# Redesigning a nanobody against Antigen 84

The target is Antigen 84 from Acidipropionibacterium, possibly just one domain of it: MTSDLPITPAEIQSVRFSAGHRGDYRTGDVDAFLDALIAEVRSDRPIDQMLSDARFRMATKRDQAYPAREVDDFITGLRGRPVQATDDSSIFDAAPYTPPHHSIWSRLTGR

The starting nanobody, numbered sequentially along its chain: EVQLVESGGGLVQAGGSLRLSCVASGIILSDYMSAWYRQPPGNERDWVATIINEKPYYADSVKGRFTVSRDNAKNTLYLQMNSLEPEDTATYYCWDSEENIWGQGTLVTVSS

The two are predicted to dock like this:
Amino acid sequence: MTSDLPITPAEIQSVRFSAGHRGDYRTGDVDAFLDALIAEVRSDRPIDQMLSDARFRMATKRDQAYPAREVDDFITGLRGRPVQATDDSSIFDAAPYTPPHHSIWSRLTGR
Amino acid sequence: EVQLVESGGGLVQAGGSLRLSCVASGIILSDYMSAWYRQPPGNERDWVATIINEKPYYADSVKGRFTVSRDNAKNTLYLQMNSLEPEDTATYYCWDSEENIWGQGTLVTVSS
């Protein structure tokens, strides 16, 4: 089984992928799906059906892409884990809070 | 030419309602995934709502007040906004997965 740790909004917000190629997954599809997934986790709702239904359209030569393997590995690592709706504010220490960015923020590493 | 055109924005008093439309031309809206984002004045673009395979998902700040829907016969994505608050003031953008494209935006101003 994958990790016993609960899925948090921060885990999903923080994931980064390398640059993919034509035939990998369109970045927009992946980012929009993950934004919606964060909302379900924050609402303390089960996400296993949503994860099972995840499908992403292939990137064409004109699209930015995430490697399909990296996206698939991430989604597989979420399956079967409980959700923890607690957001960053409940675990906030003395460190400054940095607000999360949404889909205009690319999840690409080194970009 | 492929484009998304948002409309329905305007000035409305707090507590009011607006319905935004996003009409696609040159493409057919995806059966899979479409979304609304907004950019408040002087701030970053924030996610508002996504519809995935007919199931809607919402940011916490709009849940219960906004409804996203898609009418494939009219090639149009909608955002019904009720109980509007001044914090909802923003330029609203639609997005569709078919071409990974954005519209030009429609301004919503909510006054006290």

All structures and effects on binding here are computed predictions, not measurements.

Step 1. With Thr50Ile in CDR2, the nanobody is predicted to bind about as strongly as the starting design. Thr50 only grazes the target's Ala32 and Ala36. Isoleucine settles against Ala32, but the binder's Met33 loses its contact with that same alanine, so one hydrophobic contact may simply replace another. The starting design remains the current lead.

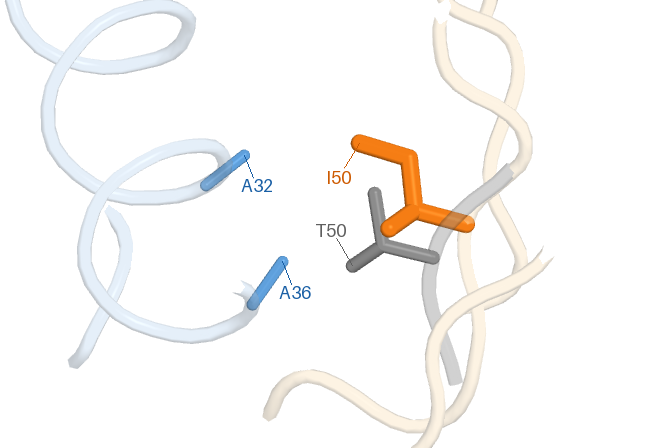
Thr50Ile beside the target's Ala32 and Ala36, with the old side chain in gray, the new one in orange and target residues in blue. Only one of the repeated predictions is pictured each time, with dashes for its possible hydrogen bonds; only those that persist from model to model count as bonds in the text.

Step 2. Tyr57Leu, also in CDR2, brings a predicted loss in binding. Tyr57 lies against the target's helical residues Ala36, Glu40 and Met50. The leucine variant cannot be placed reliably on the target, so its contacts are unknown. Leucine is still hydrophobic, but may cover this patch less well than a flat ring. The tyrosine stays.

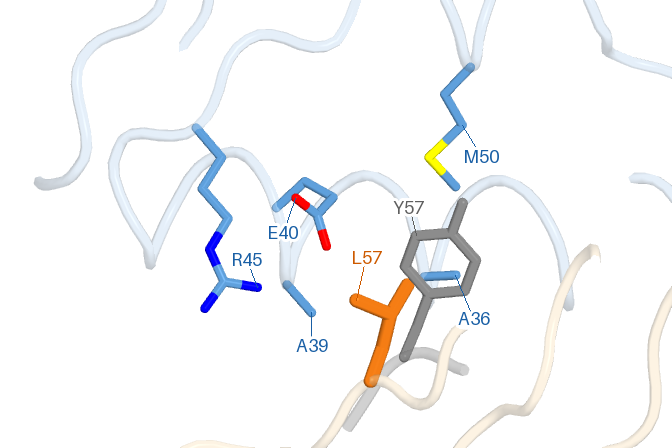
Tyr57Leu with the target's Ala36, Ala39, Glu40, Arg45 and Met50.

Step 3. Tyr57Trp is expected to weaken the complex greatly, and is dropped. The tyrosine's fit against the target's Ala36, Glu40 and Met50 gives way to an uncertain binding position. Being aromatic is apparently not enough, and the larger double ring may be hard to accommodate.

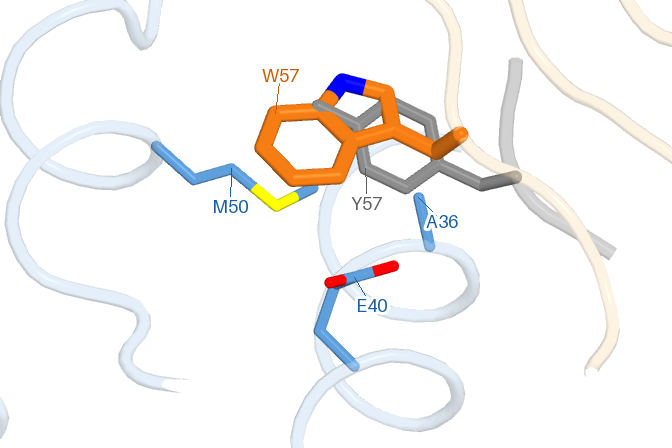
Tyr57Trp with the target's Ala36, Glu40 and Met50.

Step 4. The Ile52Leu variant, changed in CDR2, is predicted to bind less strongly than the current lead. Ile52 rests on the target's Phe33, whereas the leucine version has no dependable placement. These side chains are the same size and branch at different points, which suggests that shape matters here. Isoleucine is kept.

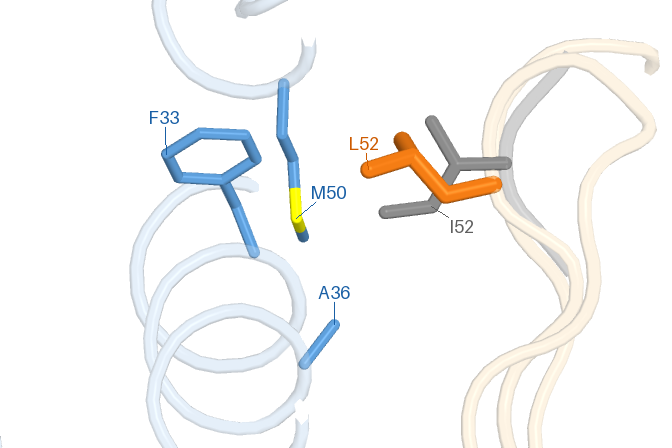
Ile52Leu with the target's Phe33, Ala36 and Met50.

Step 5. For Ser30Val in CDR1, the computed result is a large loss in binding. Ser30 only brushes the target's Arg57, and the variant's position on the target is unclear. So light a contact does not explain the drop, though a branched, nonpolar residue might disturb the loop's shape. The change is discarded.

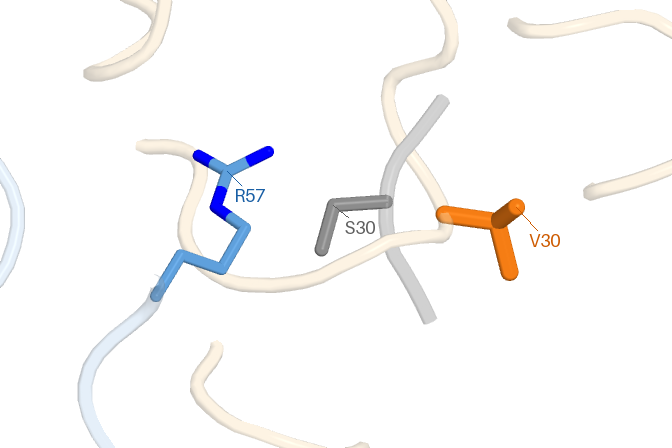
Ser30Val near the target's Arg57.

Step 6. Ile52Asp is expected to make the complex much weaker. Where isoleucine meets the target's Phe33, aspartate offers a short, charged group, and no convincing arrangement emerges. Taking a carboxylate out of water to face a nonpolar ring is costly, which may be why this fares worse than leucine. The current lead stands.

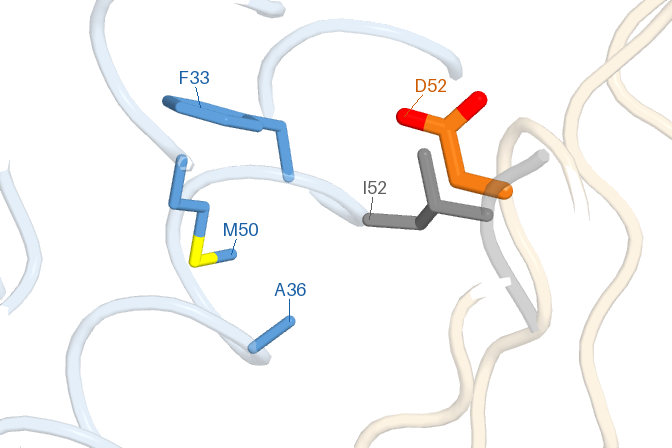
Ile52Asp with the target's Phe33, Ala36 and Met50.

Step 7. With Tyr57Glu, predicted binding falls far below that of the current lead, and the change is set aside. The variant has no trustworthy docked position. Glutamate removes the ring that covers the target's Ala36 and Met50, and would put a negative charge near the target's Glu40. Both could contribute.

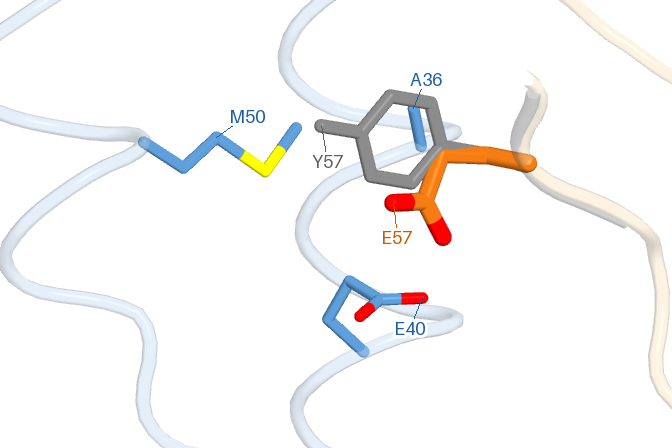
Tyr57Glu laid onto the earlier design's pose, with the target's Ala36, Glu40 and Met50.

Step 8. Asn53Leu in CDR2 means a loss in modelled binding. Asn53 makes only glancing contact with the target's Arg55, and the leucine variant cannot be located with confidence. The contacts give no clear reason, although a polar residue may suit this spot beside an arginine. Asparagine stays.

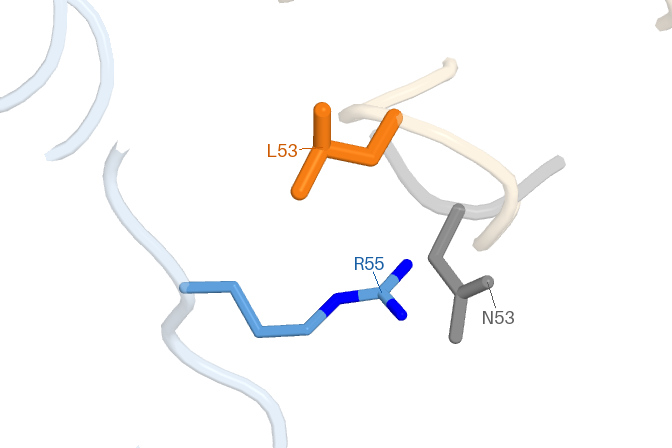
Asn53Leu near the target's Arg55.

Step 9. Tyr32Lys in CDR1 is expected to weaken the complex. Tyr32 both leans on Arg55, in a target loop, and hydrogen-bonds to its backbone. With lysine, the binding arrangement is uncertain. The change removes the ring and its hydroxyl, and a positive charge may also be unwelcome beside arginine. It is not kept.

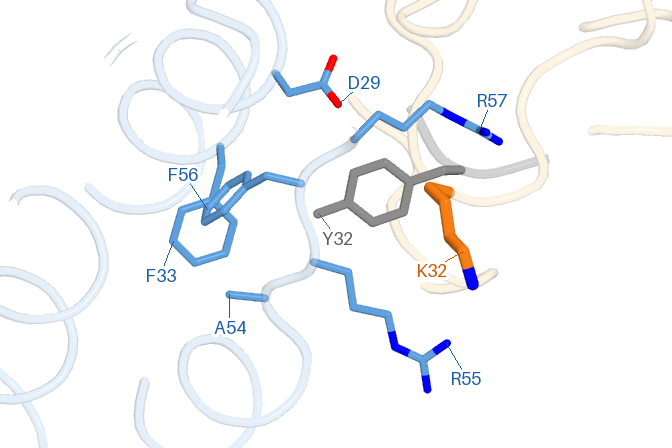
Tyr32Lys with the target's Asp29, Phe33 and the stretch from Ala54 to Arg57.

Step 10. The Glu99Tyr variant, changed in CDR3, is predicted to bind about as well as the current lead. Glu99 skims the target's Arg26 and Asp63, and tyrosine skims only Arg26. Elsewhere, the binder's Thr50 gains a hydrogen bond to the backbone of the target's Ala32, with no clear net benefit. The ring seems to find little to hold, and the current lead is unchanged.

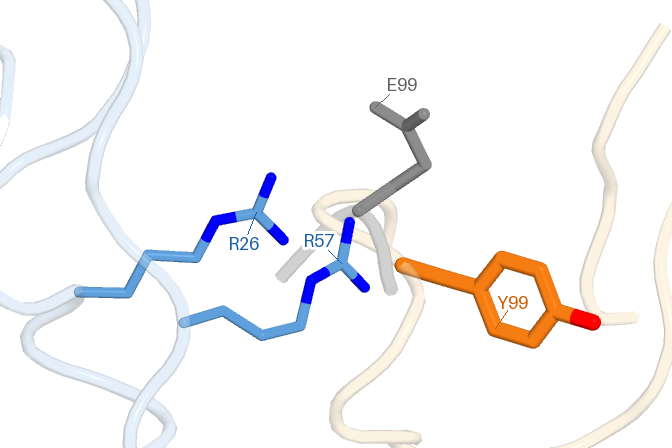
Glu99Tyr with the target's Arg26 and Arg57.

Step 11. For Tyr32Asn, the prediction is a loss in binding, so tyrosine is retained. The variant's placement is unresolved. Asparagine can form hydrogen bonds, but is probably too short to reproduce tyrosine's bond to the target's Arg55 backbone, and it has less surface to lay against that residue.

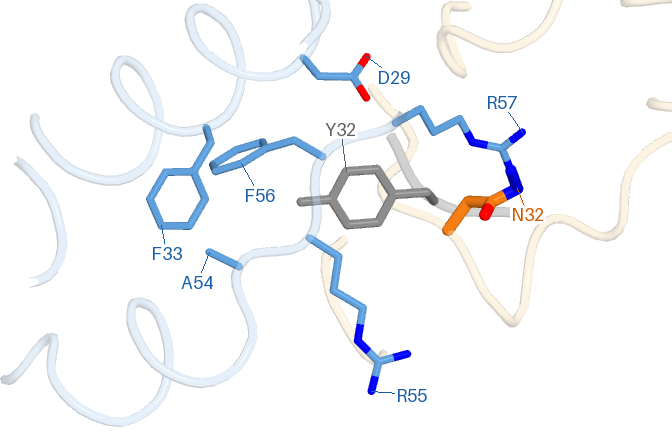
Tyr32Asn with the target's Asp29, Phe33 and the stretch from Ala54 to Arg57.

Step 12. Thr50Glu is expected to weaken the complex severely, and is rejected. Threonine sits lightly by the target's Ala32 and Ala36, while the glutamate variant finds no reliable fit. Since isoleucine is tolerated, the likely trouble is a longer, charged side chain facing alanines that cannot compensate for its charge.

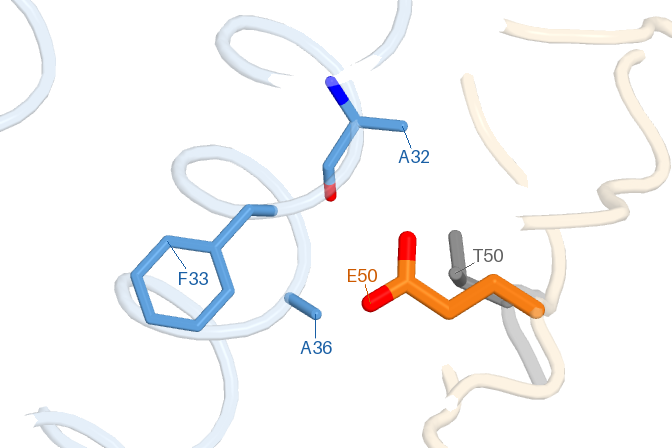
Thr50Glu laid onto the earlier design's pose, with the target's Ala32, Phe33 and Ala36.

Step 13. With Tyr32Met, the nanobody is predicted to bind less strongly, and its position on the target is again in doubt. Methionine offers nonpolar bulk but cannot donate tyrosine's hydrogen bond to the target's Arg55. Charged, polar and hydrophobic replacements have now all fallen short, suggesting that the ring and hydroxyl work together. Tyr32 stays.

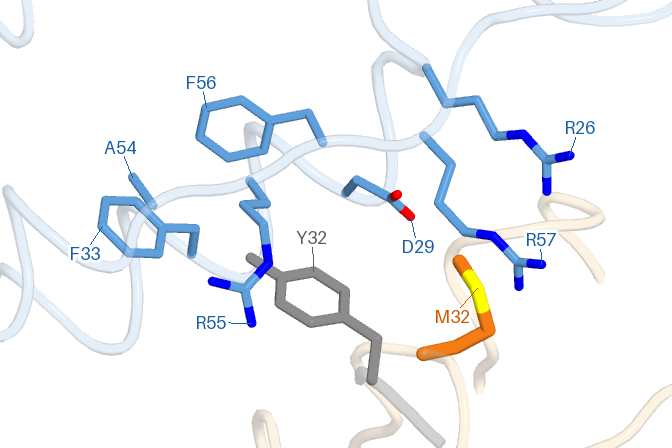
Tyr32Met laid onto the earlier design's pose, with target residues including Asp29, Phe33, Arg55 and Arg57.

Step 14. Met33Tyr in CDR1 yields a computed loss in binding. Met33 nestles against Asp29, Ala32 and Phe33 on a target helix, and the tyrosine variant has no well-defined docking. A flexible chain can probably follow this surface more closely than a broad, rigid ring. Methionine is kept.

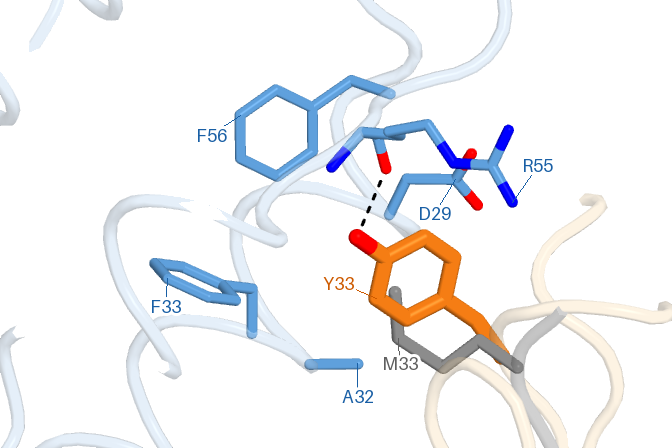
Met33Tyr with the target's Asp29, Ala32, Phe33, Arg55 and Phe56.

Step 15. Ile52Val is expected to loosen the complex and is not adopted. Its contacts cannot be read reliably. Valine branches as isoleucine does but is one carbon shorter, so it may not reach the target's Phe33 as well. Together with leucine and aspartate, this points to a need for both nonpolar character and a particular shape.

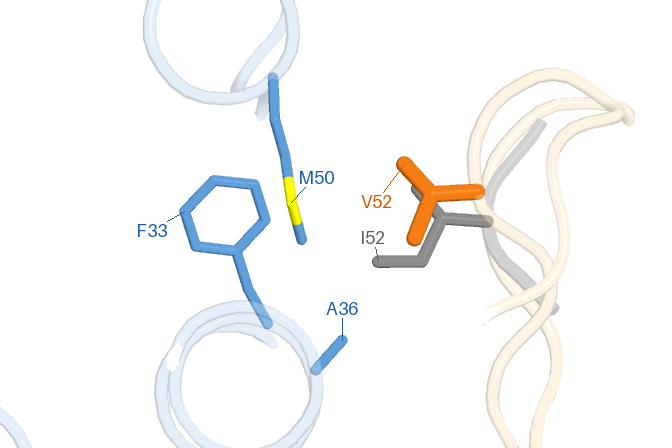
Ile52Val with the target's Phe33, Ala36 and Met50.

Step 16. The Tyr58Trp variant, changed in CDR2, is predicted to bind less strongly than the current lead. Tyr58 has only a marginal contact with the target's Ala39, and the tryptophan version cannot be positioned with any certainty. The contacts leave this result unexplained, and the change is dropped.

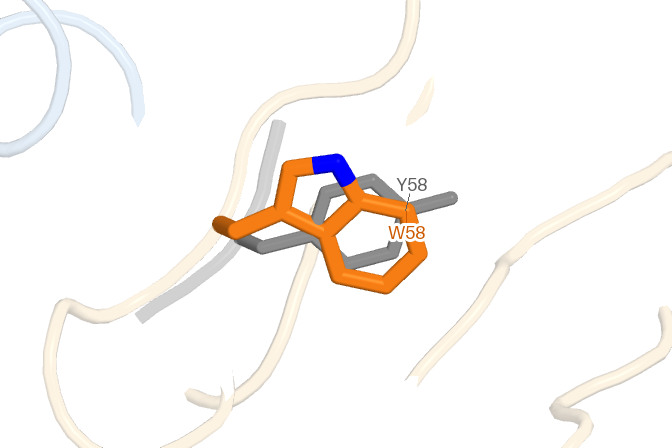
Tyr58Trp, with no target residue close enough to be drawn.

Step 17. For Ser97Gln in CDR3, the prediction is a large gain in binding. Ser97 makes a backbone hydrogen bond with the target's Arg26. Glutamine instead hydrogen-bonds to the target's Asp29 and the backbone of Arg55, while lying against Asp29 and Arg57. Its length and neutral amide seem to let it bridge an acidic spot on the helix and the neighboring arginine-rich loop. Elsewhere, the binder's Tyr32 and Thr50 gain hydrogen bonds to the target backbone at Asp53 and Ala32, respectively. The framework's Tyr37 trades its hydrogen bond to the target's Asp35 for contact with Ile104. This variant becomes the current lead.

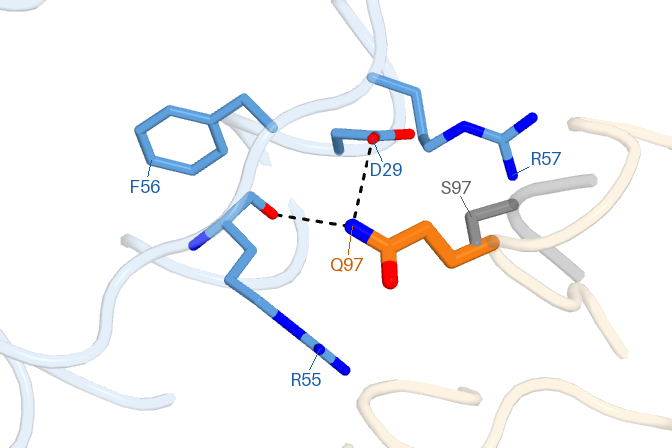
Ser97Gln with the target's Asp29, Arg55, Phe56 and Arg57.

Step 18. Tyr57Val, made on the lead carrying Gln97, is expected to weaken the complex. Valine still meets the target's Ala36 and Glu40 and also contacts Ala39, but misses Met50. The binder's Ile52 picks up Met50, and its Asn53 hydrogen-bonds to the target's Asp53. However, Tyr32 and Thr50 lose their newly gained backbone bonds, and Thr50 comes away from the target's Ala36. Tyrosine's size may help seat the surrounding interface, so it stays.

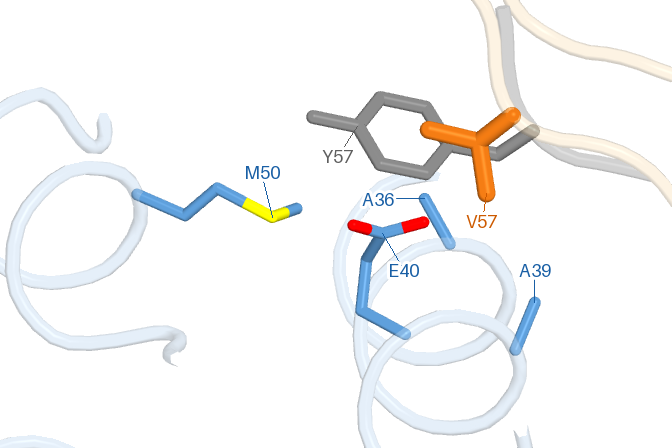
Tyr57Val with the target's Ala36, Ala39, Glu40 and Met50.

Step 19. With Glu99Ala, the nanobody is predicted to bind more strongly than the current lead. Glu99 only brushes the target's Arg26, and alanine makes no consistent target contact, so direct contacts do not explain the gain. Tyrosine also removed the charge without helping, though on the earlier lead, so a small side chain may simply let CDR3 settle better. The change is kept.

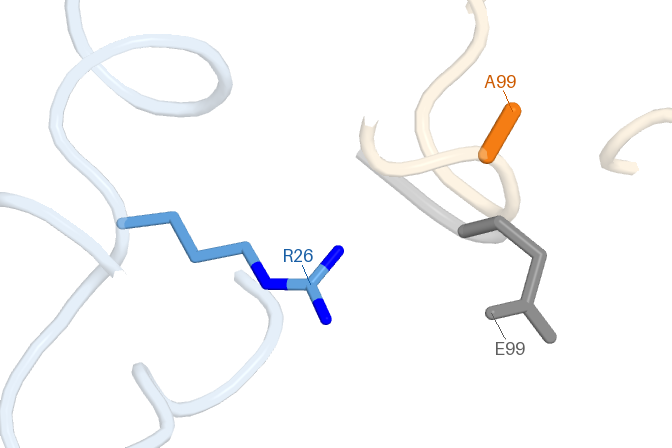
Glu99Ala near the target's Arg26.

The best design overall combines Ser97Gln and Glu99Ala. It is predicted to bind far better than the starting nanobody, with moderate confidence in the modelled interface.

Its sequence: EVQLVESGGGLVQAGGSLRLSCVASGIILSDYMSAWYRQPPGNERDWVATIINEKPYYADSVKGRFTVSRDNAKNTLYLQMNSLEPEDTATYYCWDQEANIWGQGTLVTVSS

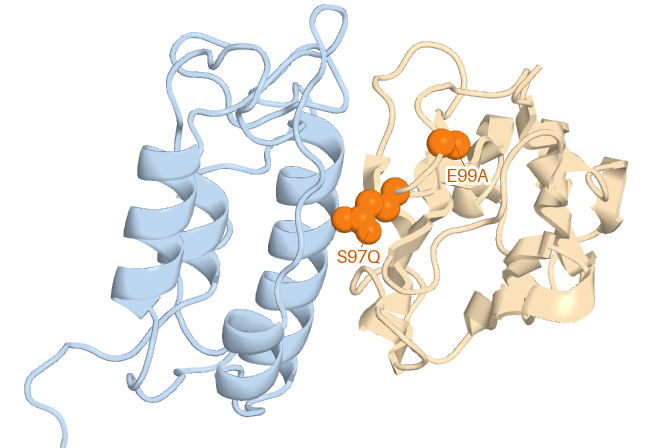
The final complex, with the target in pale blue, the binder in pale orange and the changed side chains as orange spheres.

So what does this target want? Along its helical surface, the predictions favor closely fitted, uncharged side chains: the binder's flexible Met33 against the target's Asp29, Ala32 and Phe33, its Ile52 against Phe33, and its Tyr57 across Ala36, Ala39, Glu40 and Met50. Binder position 50 accepts threonine or isoleucine. The binder's Trp47 and Trp95 also lie on this surface, though neither was varied.

At the target's loop around Arg55, the predictions favor side chains that can both pack and hydrogen-bond to backbone. The binder's Tyr32 does this, as does Gln97, which also reaches the target's Asp29 and gives the largest predicted gain. Nearby, at binder position 99, small alanine is favored.

The final model also has salt bridges from the binder's Asp31, Lys55, Asp60 and Glu98 to the target's Arg55, Glu40, Arg42 and Arg57, respectively, but their individual value is untested.

The predictions argue most strongly against acidic residues at binder positions 50, 52 and 57, tryptophan at 57 and valine at 30. They also discourage giving up the ring at 32 or 57, adding one at 33, or making even conservative swaps at 52. Lightly contacting positions deserve care too, since the changes at 30, 53 and 58 all lower predicted binding.